Scientist: How does a small helical binder grip a surface where exposed hydrophobic side chains lie among lysines and other polar groups? That is the problem on fatty acid-binding protein 2 from Papilio machaon.

The target sequence is: MAFEGKVYVHDRDENFEGFVATLGLSEDNAQKLKNSKPNFKLEKNGDTYTTTTFSDKYNRVVTFKLNEEFDEAVVDGRNAKTTISLNGNTLTQVQKFDVGTVTTKREFFNDKMIVTINRTGWDGTATRYFKV

The starting 93-residue minibinder is: GLEEMERLLRALIFGETDDAEAVHDKLEERGYDDDTIRGARLTAYAIDTDDDALFERFMRMFREELERRGRRRLFEEVRRMLERLRREARRRR

A model of the two together, with the target as the first chain:
């Protein structure tokens, strides 16, 4: 798989500020999120997967099985019912909240990862670009 | 000058704390800018995970950022501190 042995480092964004604006965060927290530069890795061990998302301020590790819904405390303080699937080199995360759904797709290449984010109630798309 | 940064990063690397945001906030309160904190903290992550390739990658990124901002002297001081932490971490493994 293209993701194996890779750490993807944030490079740039397109319309991520539009997505952040939908989250109802304080001005300070919105600014911190908009300026975030996360690093990401995905690891497979048997039938489980582990995502590690980290920056200078946090280290978030989530272990899951594909297509099995789990409870996720997300970084914005909400709780989601989350299902993650993998099709080819695209990892799709669907986070269901009380009043909507956020879908994050991560497409892995040998030299980069491209992330798109959509949500119910917002007609934009946020894109985050990562490199190896 | 870097005694508190070294103590805080040591605490993260050797498991005395897992609260990276608290460490970031304490360094910010001491007057370090975000670029310096981010570079030092990510390099410390590579030390903690014993990942030599990531260490070299994050150290290079850190050098480039601080040199771009005219802070080469500060970078060299932090680099020497991070190298000390790296040697200590290797001795404990």

Colleague: Every structure here, and every gain, loss or tie, is a computational estimate. At the start, binder helix 2 meets the target loop at D56 and K57, helix 3 spans that loop and strand residue F54, and helix 4 reaches F54, V7, V9 and the C-terminus.

Scientist: Is the mutant with E21T and F58H predicted to be the better binder?

Colleague: No, predicted far worse. Binder E21 shares a backbone hydrogen bond with target K57, and binder F58 lies against target F54. Histidine may be too polar for that aromatic contact, but the mutant has no reliable placement, so its contacts are unknown.

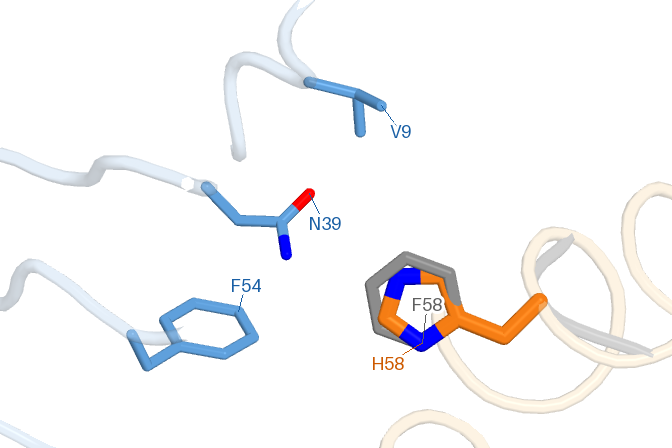
F58H laid onto the earlier pose near target V9, N39 and F54, with the old side chain gray, the new one orange and target residues blue. Throughout, dashed lines are the polar contacts of just the one model drawn; the discussion ignores those that don't recur across predictions.

Scientist: Would you expect A20E, L42I and L54M to destabilise the complex?

Colleague: Yes, probably severely. The original residues touch target K57, F54 with S55, and V7, respectively. Two of the mutations look conservative, but shape can matter as much as hydrophobicity. Without a dependable pose, none can be singled out.

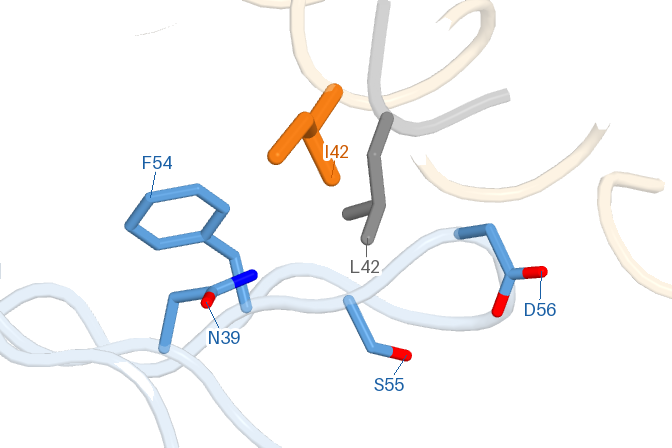
L42I beside target N39, F54, S55 and D56.

Scientist: Is binding worse or better with R41D, L42K and F58T?

Colleague: Far worse, as modelled, with no clear docking. Aspartate replaces the binder's arginine beside target D56, inviting repulsion, while target F54 loses two large hydrophobic partners. Either could be costly.

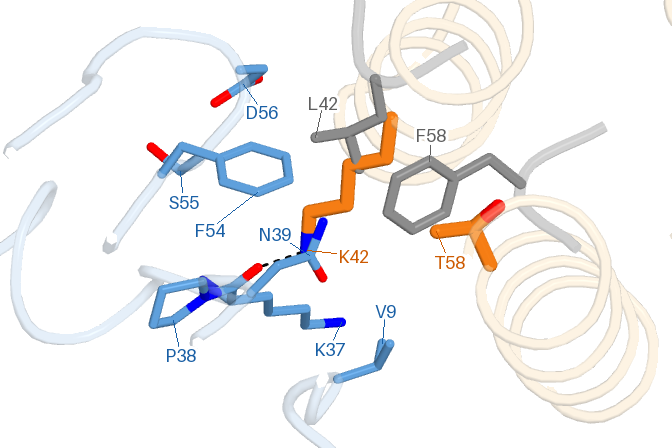
L42K and F58T with target V9, N39, F54 and the neighbouring loops.

Scientist: Suppose we introduce A20Y and Y45F. What happens to binding?

Colleague: It probably weakens. A large ring replaces the alanine against target K57, and binder Y45, which rests on target F54, loses its hydroxyl. The pose becomes uncertain, so crowding is only a guess.

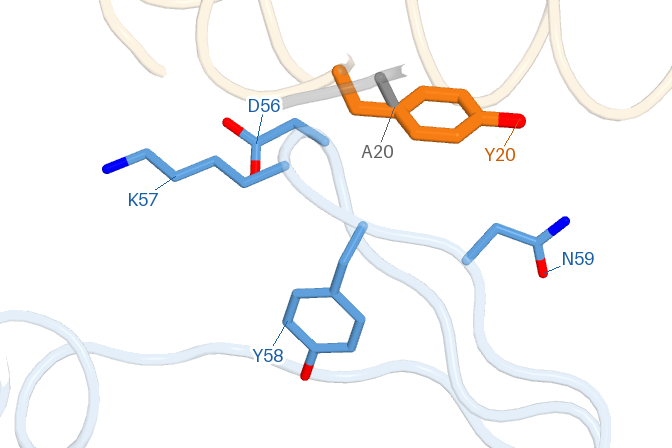
A20Y beside target D56, K57, Y58 and N59.

Scientist: How do E21P, R38P and L54F affect affinity?

Colleague: Predicted affinity falls sharply, and no trustworthy pose remains. Proline lacks an amide hydrogen and may distort helices 2 and 3 where they meet target K57, K37 and D56. Phenylalanine also adds bulk against target V7.

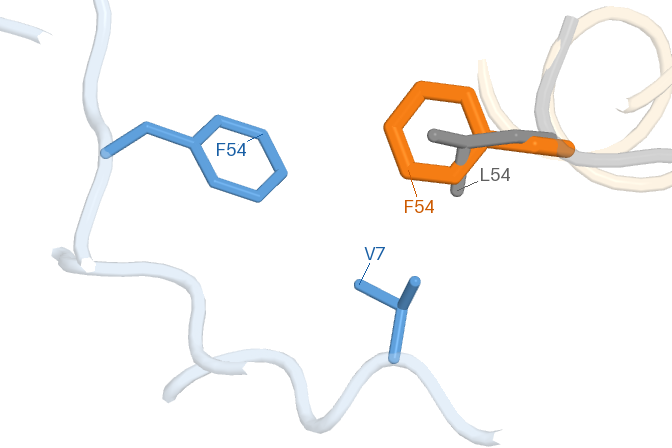
L54F laid onto the earlier pose near target V7 and F54.

Scientist: Do Y45L and R57M make a better predicted binder?

Colleague: No, a much worse one, with no settled position. Binder R57 hydrogen-bonds to the backbone of target V7 and K131, which methionine's side chain cannot reproduce. Leucine also removes a ring from beside target F54.

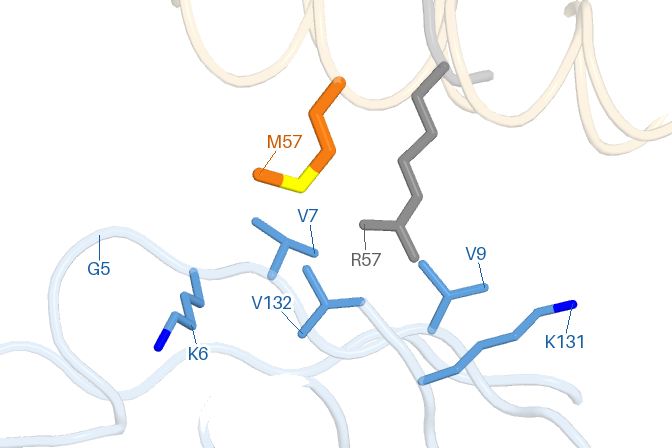
R57M among target G5, K6, V7, V9, K131 and V132.

Scientist: Would Y45F with M61E destabilise the complex?

Colleague: Yes, it likely would. The ring facing target F54 survives, but a charge replaces the methionine touching target V9. Shielding that charge from water could be costly, though the pose is too uncertain to tell.

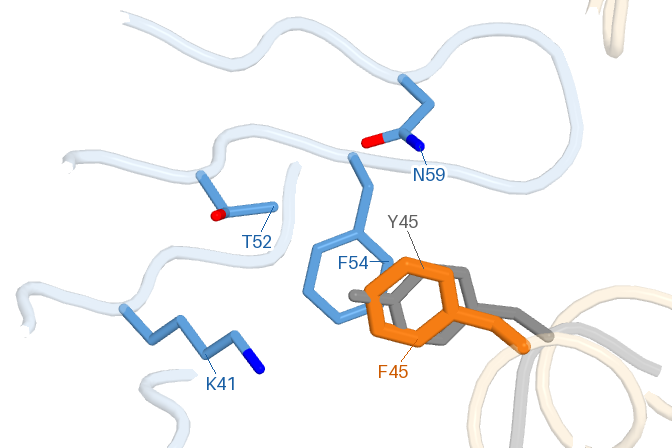
Y45F near target K41, T52, F54 and N59.

Scientist: Worse or better with A20I and R38F?

Colleague: Predicted far worse, without a convincing pose. Binder R38 lies along target K37 and D56, polar surroundings that may suit phenylalanine poorly. Isoleucine's own effect beside target K57 cannot be separated out.

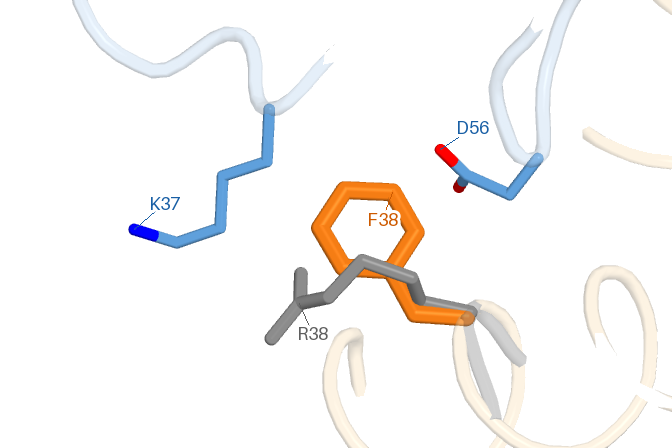
R38F laid onto the earlier pose near target K37 and D56.

Scientist: Suppose the binder carries R41N and Y45A.

Colleague: Binding would probably weaken greatly, and the docking is unresolved. Both side chains shrink, so I infer less coverage of target D56 and F54.

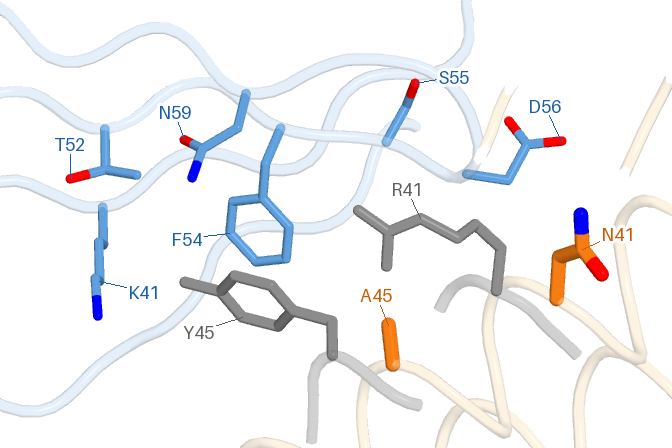
Y45A and R41N near target T52, F54, S55 and D56.

Scientist: What is the effect of Y45R and L54T on affinity?

Colleague: A predicted decrease. Arginine puts a charge where tyrosine meets target F54, and threonine offers target V7 less hydrophobic surface than leucine. No reliable pose tests either explanation.

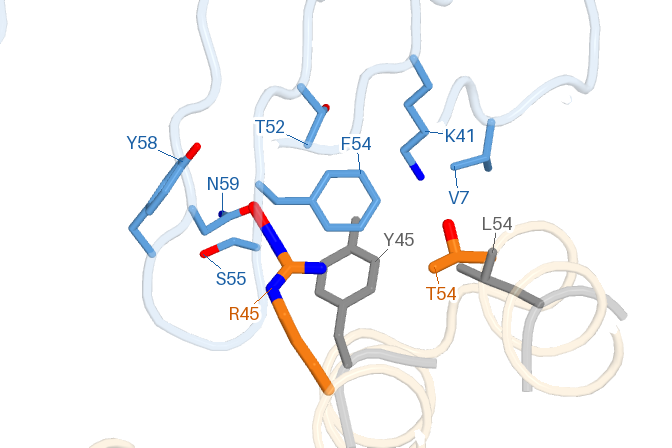
Y45R and L54T near target V7, K41, F54 and N59.

Scientist: Is the mutant with L42Y and E77R predicted to bind better?

Colleague: Yes, predicted better. Binder L42 touches target F54 and S55. Tyrosine keeps S55, trades F54 for N39 and D56, and hydrogen-bonds to the backbone of K37. A ring with a polar tip seems to suit this polar patch. Position 77, on helix 5, has no lasting target contact either way, so tyrosine is the likelier cause, though not isolated. Both mutations enter the working design.

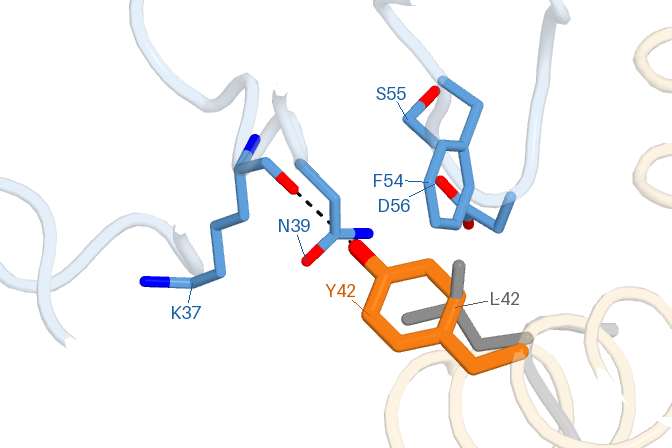
L42Y among target K37, N39, F54, S55 and D56.

Scientist: Would you expect A20D and M61F to destabilise that complex?

Colleague: Yes, probably greatly, and the placement becomes unreliable. Aspartate might seem a partner for target K57, but it is a poor helix former and target D56 is nearby. Binder M61 now only grazes target V9, so that contact explains little.

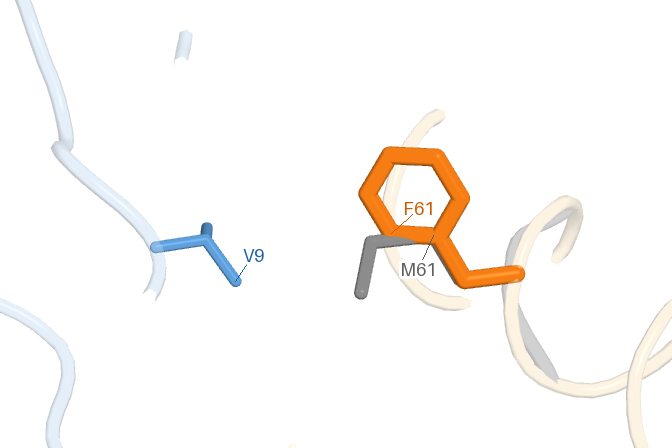
M61F laid onto the earlier pose near target V9.

Scientist: Is binding worse or better with E21D, Y42A and R57Y?

Colleague: Much worse in the prediction, with no firm pose. The mutant removes the side chains that hydrogen-bond to the target backbone at K37, V7 and K131, and shortens the acid near target K57. The loss could be shared.

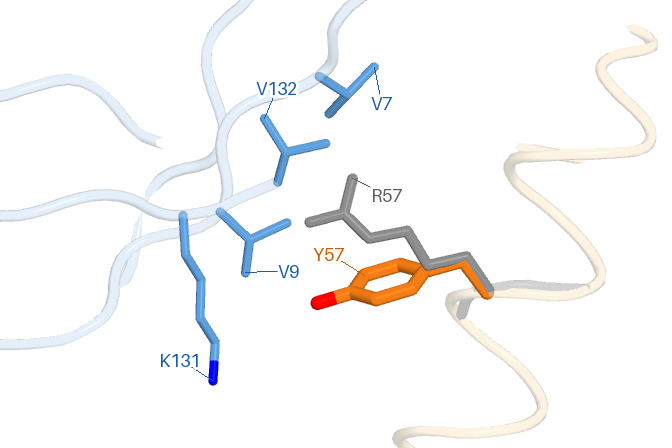
R57Y laid onto the earlier pose near target V7, V9, K131 and V132.

Scientist: What would happen with Y45L and F58N?

Colleague: Binding would likely become far weaker. Both binder rings touch target F54, and F58 now also meets N39. No dependable pose emerges, but stripping the aromatic cover from F54 is a plausible cause.

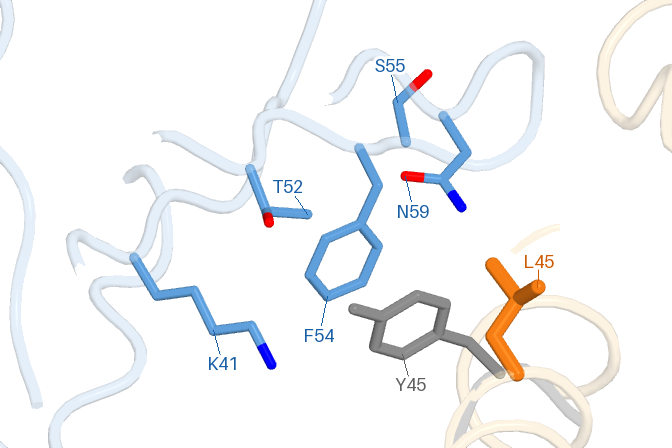
Y45L laid onto the earlier pose near target K41, T52, F54, S55 and N59.

Scientist: How does affinity respond to A20T, Y42L and Y45F?

Colleague: It decreases, by prediction. Threonine adds target Y58 to the K57 contact, and phenylalanine still meets target F54. Leucine returns to F54 and S55, giving up N39, D56 and the K37 hydrogen bond, which looks like the main cost.

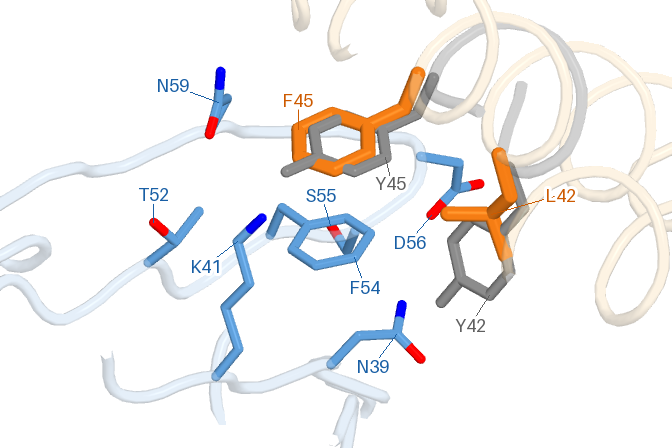
Y42L and Y45F near target N39, F54, S55 and D56.

Scientist: Are A20L, D34E and R41M predicted to give a better binder?

Colleague: Yes, far better. Where alanine reaches only target K57, leucine also covers Y58 and N59. Methionine keeps the contact with target D56 without arginine's charge, and position 34 has no steady contact before or after. Binder E21 and H24 lose their hydrogen bonds to target K57 and D56, so broader packing may outweigh them, though no single mutation can take the credit. All three join the working design.

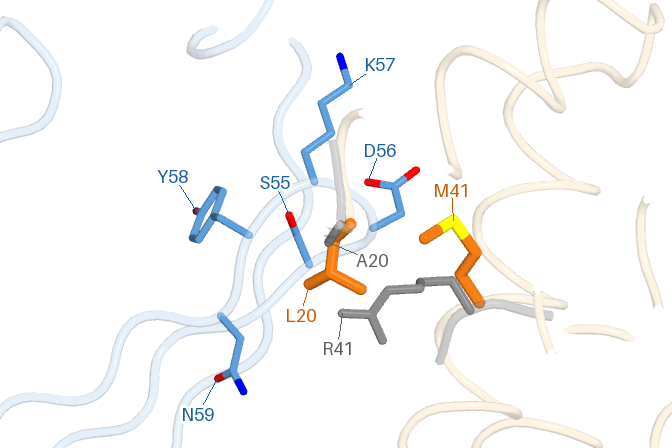
A20L and R41M along target S55, D56, K57, Y58 and N59.

Scientist: Would Y42D and Y45F destabilise this complex?

Colleague: Yes, likely by a lot. Aspartate hydrogen-bonds to target N39 but loses tyrosine's K37 bond and its packing, and it brings a negative charge near target D56. Phenylalanine stays on target F54, and binder H24 regains its D56 bond. These hydrogen bonds apparently cannot replace the ring at 42.

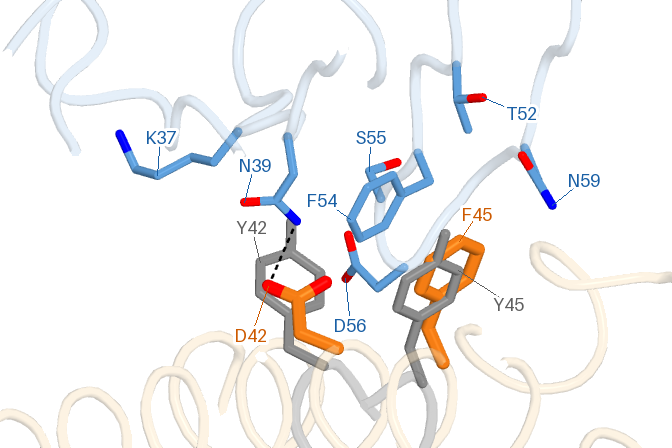
Y42D and Y45F near target K37, N39, F54 and D56.

Scientist: And with L20A, M41R and Y42L, worse or better?

Colleague: Predicted far worse. Alanine retreats to target K57 alone, and leucine loses the K37 bond. Arginine bonds to the backbone of target D56, and the E21 and H24 bonds return, yet they do not compensate. Since binder E34 and R77 remain, the advantage seems to depend on these three interface positions as a group.

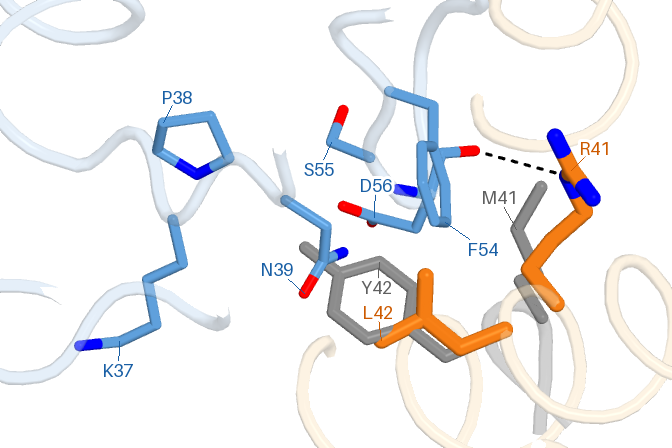
Y42L and M41R near target K37, P38, N39, F54, S55 and D56.

Scientist: Suppose we introduce H24Y, R38N and M41Y.

Colleague: Binding would probably weaken drastically, with no credible pose. Binder H24 and M41 both lie against target D56, so two tyrosines may crowd that loop, while asparagine may fall short of target K37, which R38 touches.

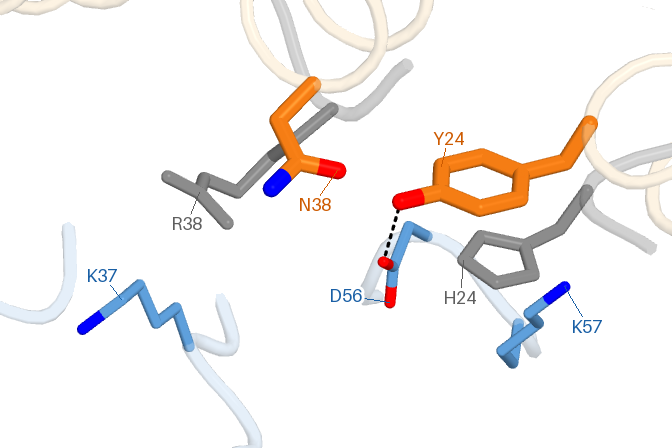
H24Y and R38N near target K37, D56 and K57.

Scientist: Which design is best overall?

Colleague: The one carrying A20L, D34E, R41M, L42Y and E77R. It is predicted to bind far better than the start, with a confidently modelled interface that includes a salt bridge from binder E21 to target K32.

Its sequence is: GLEEMERLLRALIFGETDDLEAVHDKLEERGYDEDTIRGAMYTAYAIDTDDDALFERFMRMFREELERRGRRRLFERVRRMLERLRREARRRR

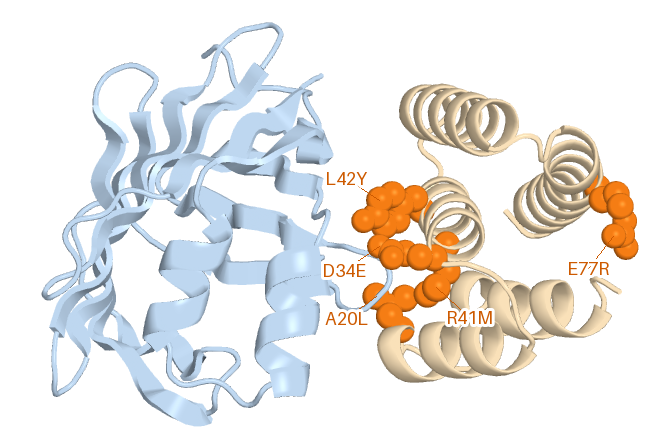
The final complex, with the target pale blue, the binder pale orange and side chains that differ from the start as orange spheres.

Scientist: So what does this target want from a binder?

Colleague: The predictions favor close packing around its S55 to N59 stretch, with binder leucine at 20, methionine at 41 and tyrosine at 42, which also bonds to the target's K37 backbone. They favor keeping binder Y45 and F58 over target F54, L54 and M61 against target V7 and V9, and R57 bonded to the V7 and K131 backbone. Binder E21, H24 and R38 complete the polar edge.

They disfavor acids at 20, 41 or 42, prolines in the contacting helices, smaller side chains around target F54, and gaining hydrogen bonds at the expense of packing. Every mutant combines mutations, so each single-position preference remains an inference.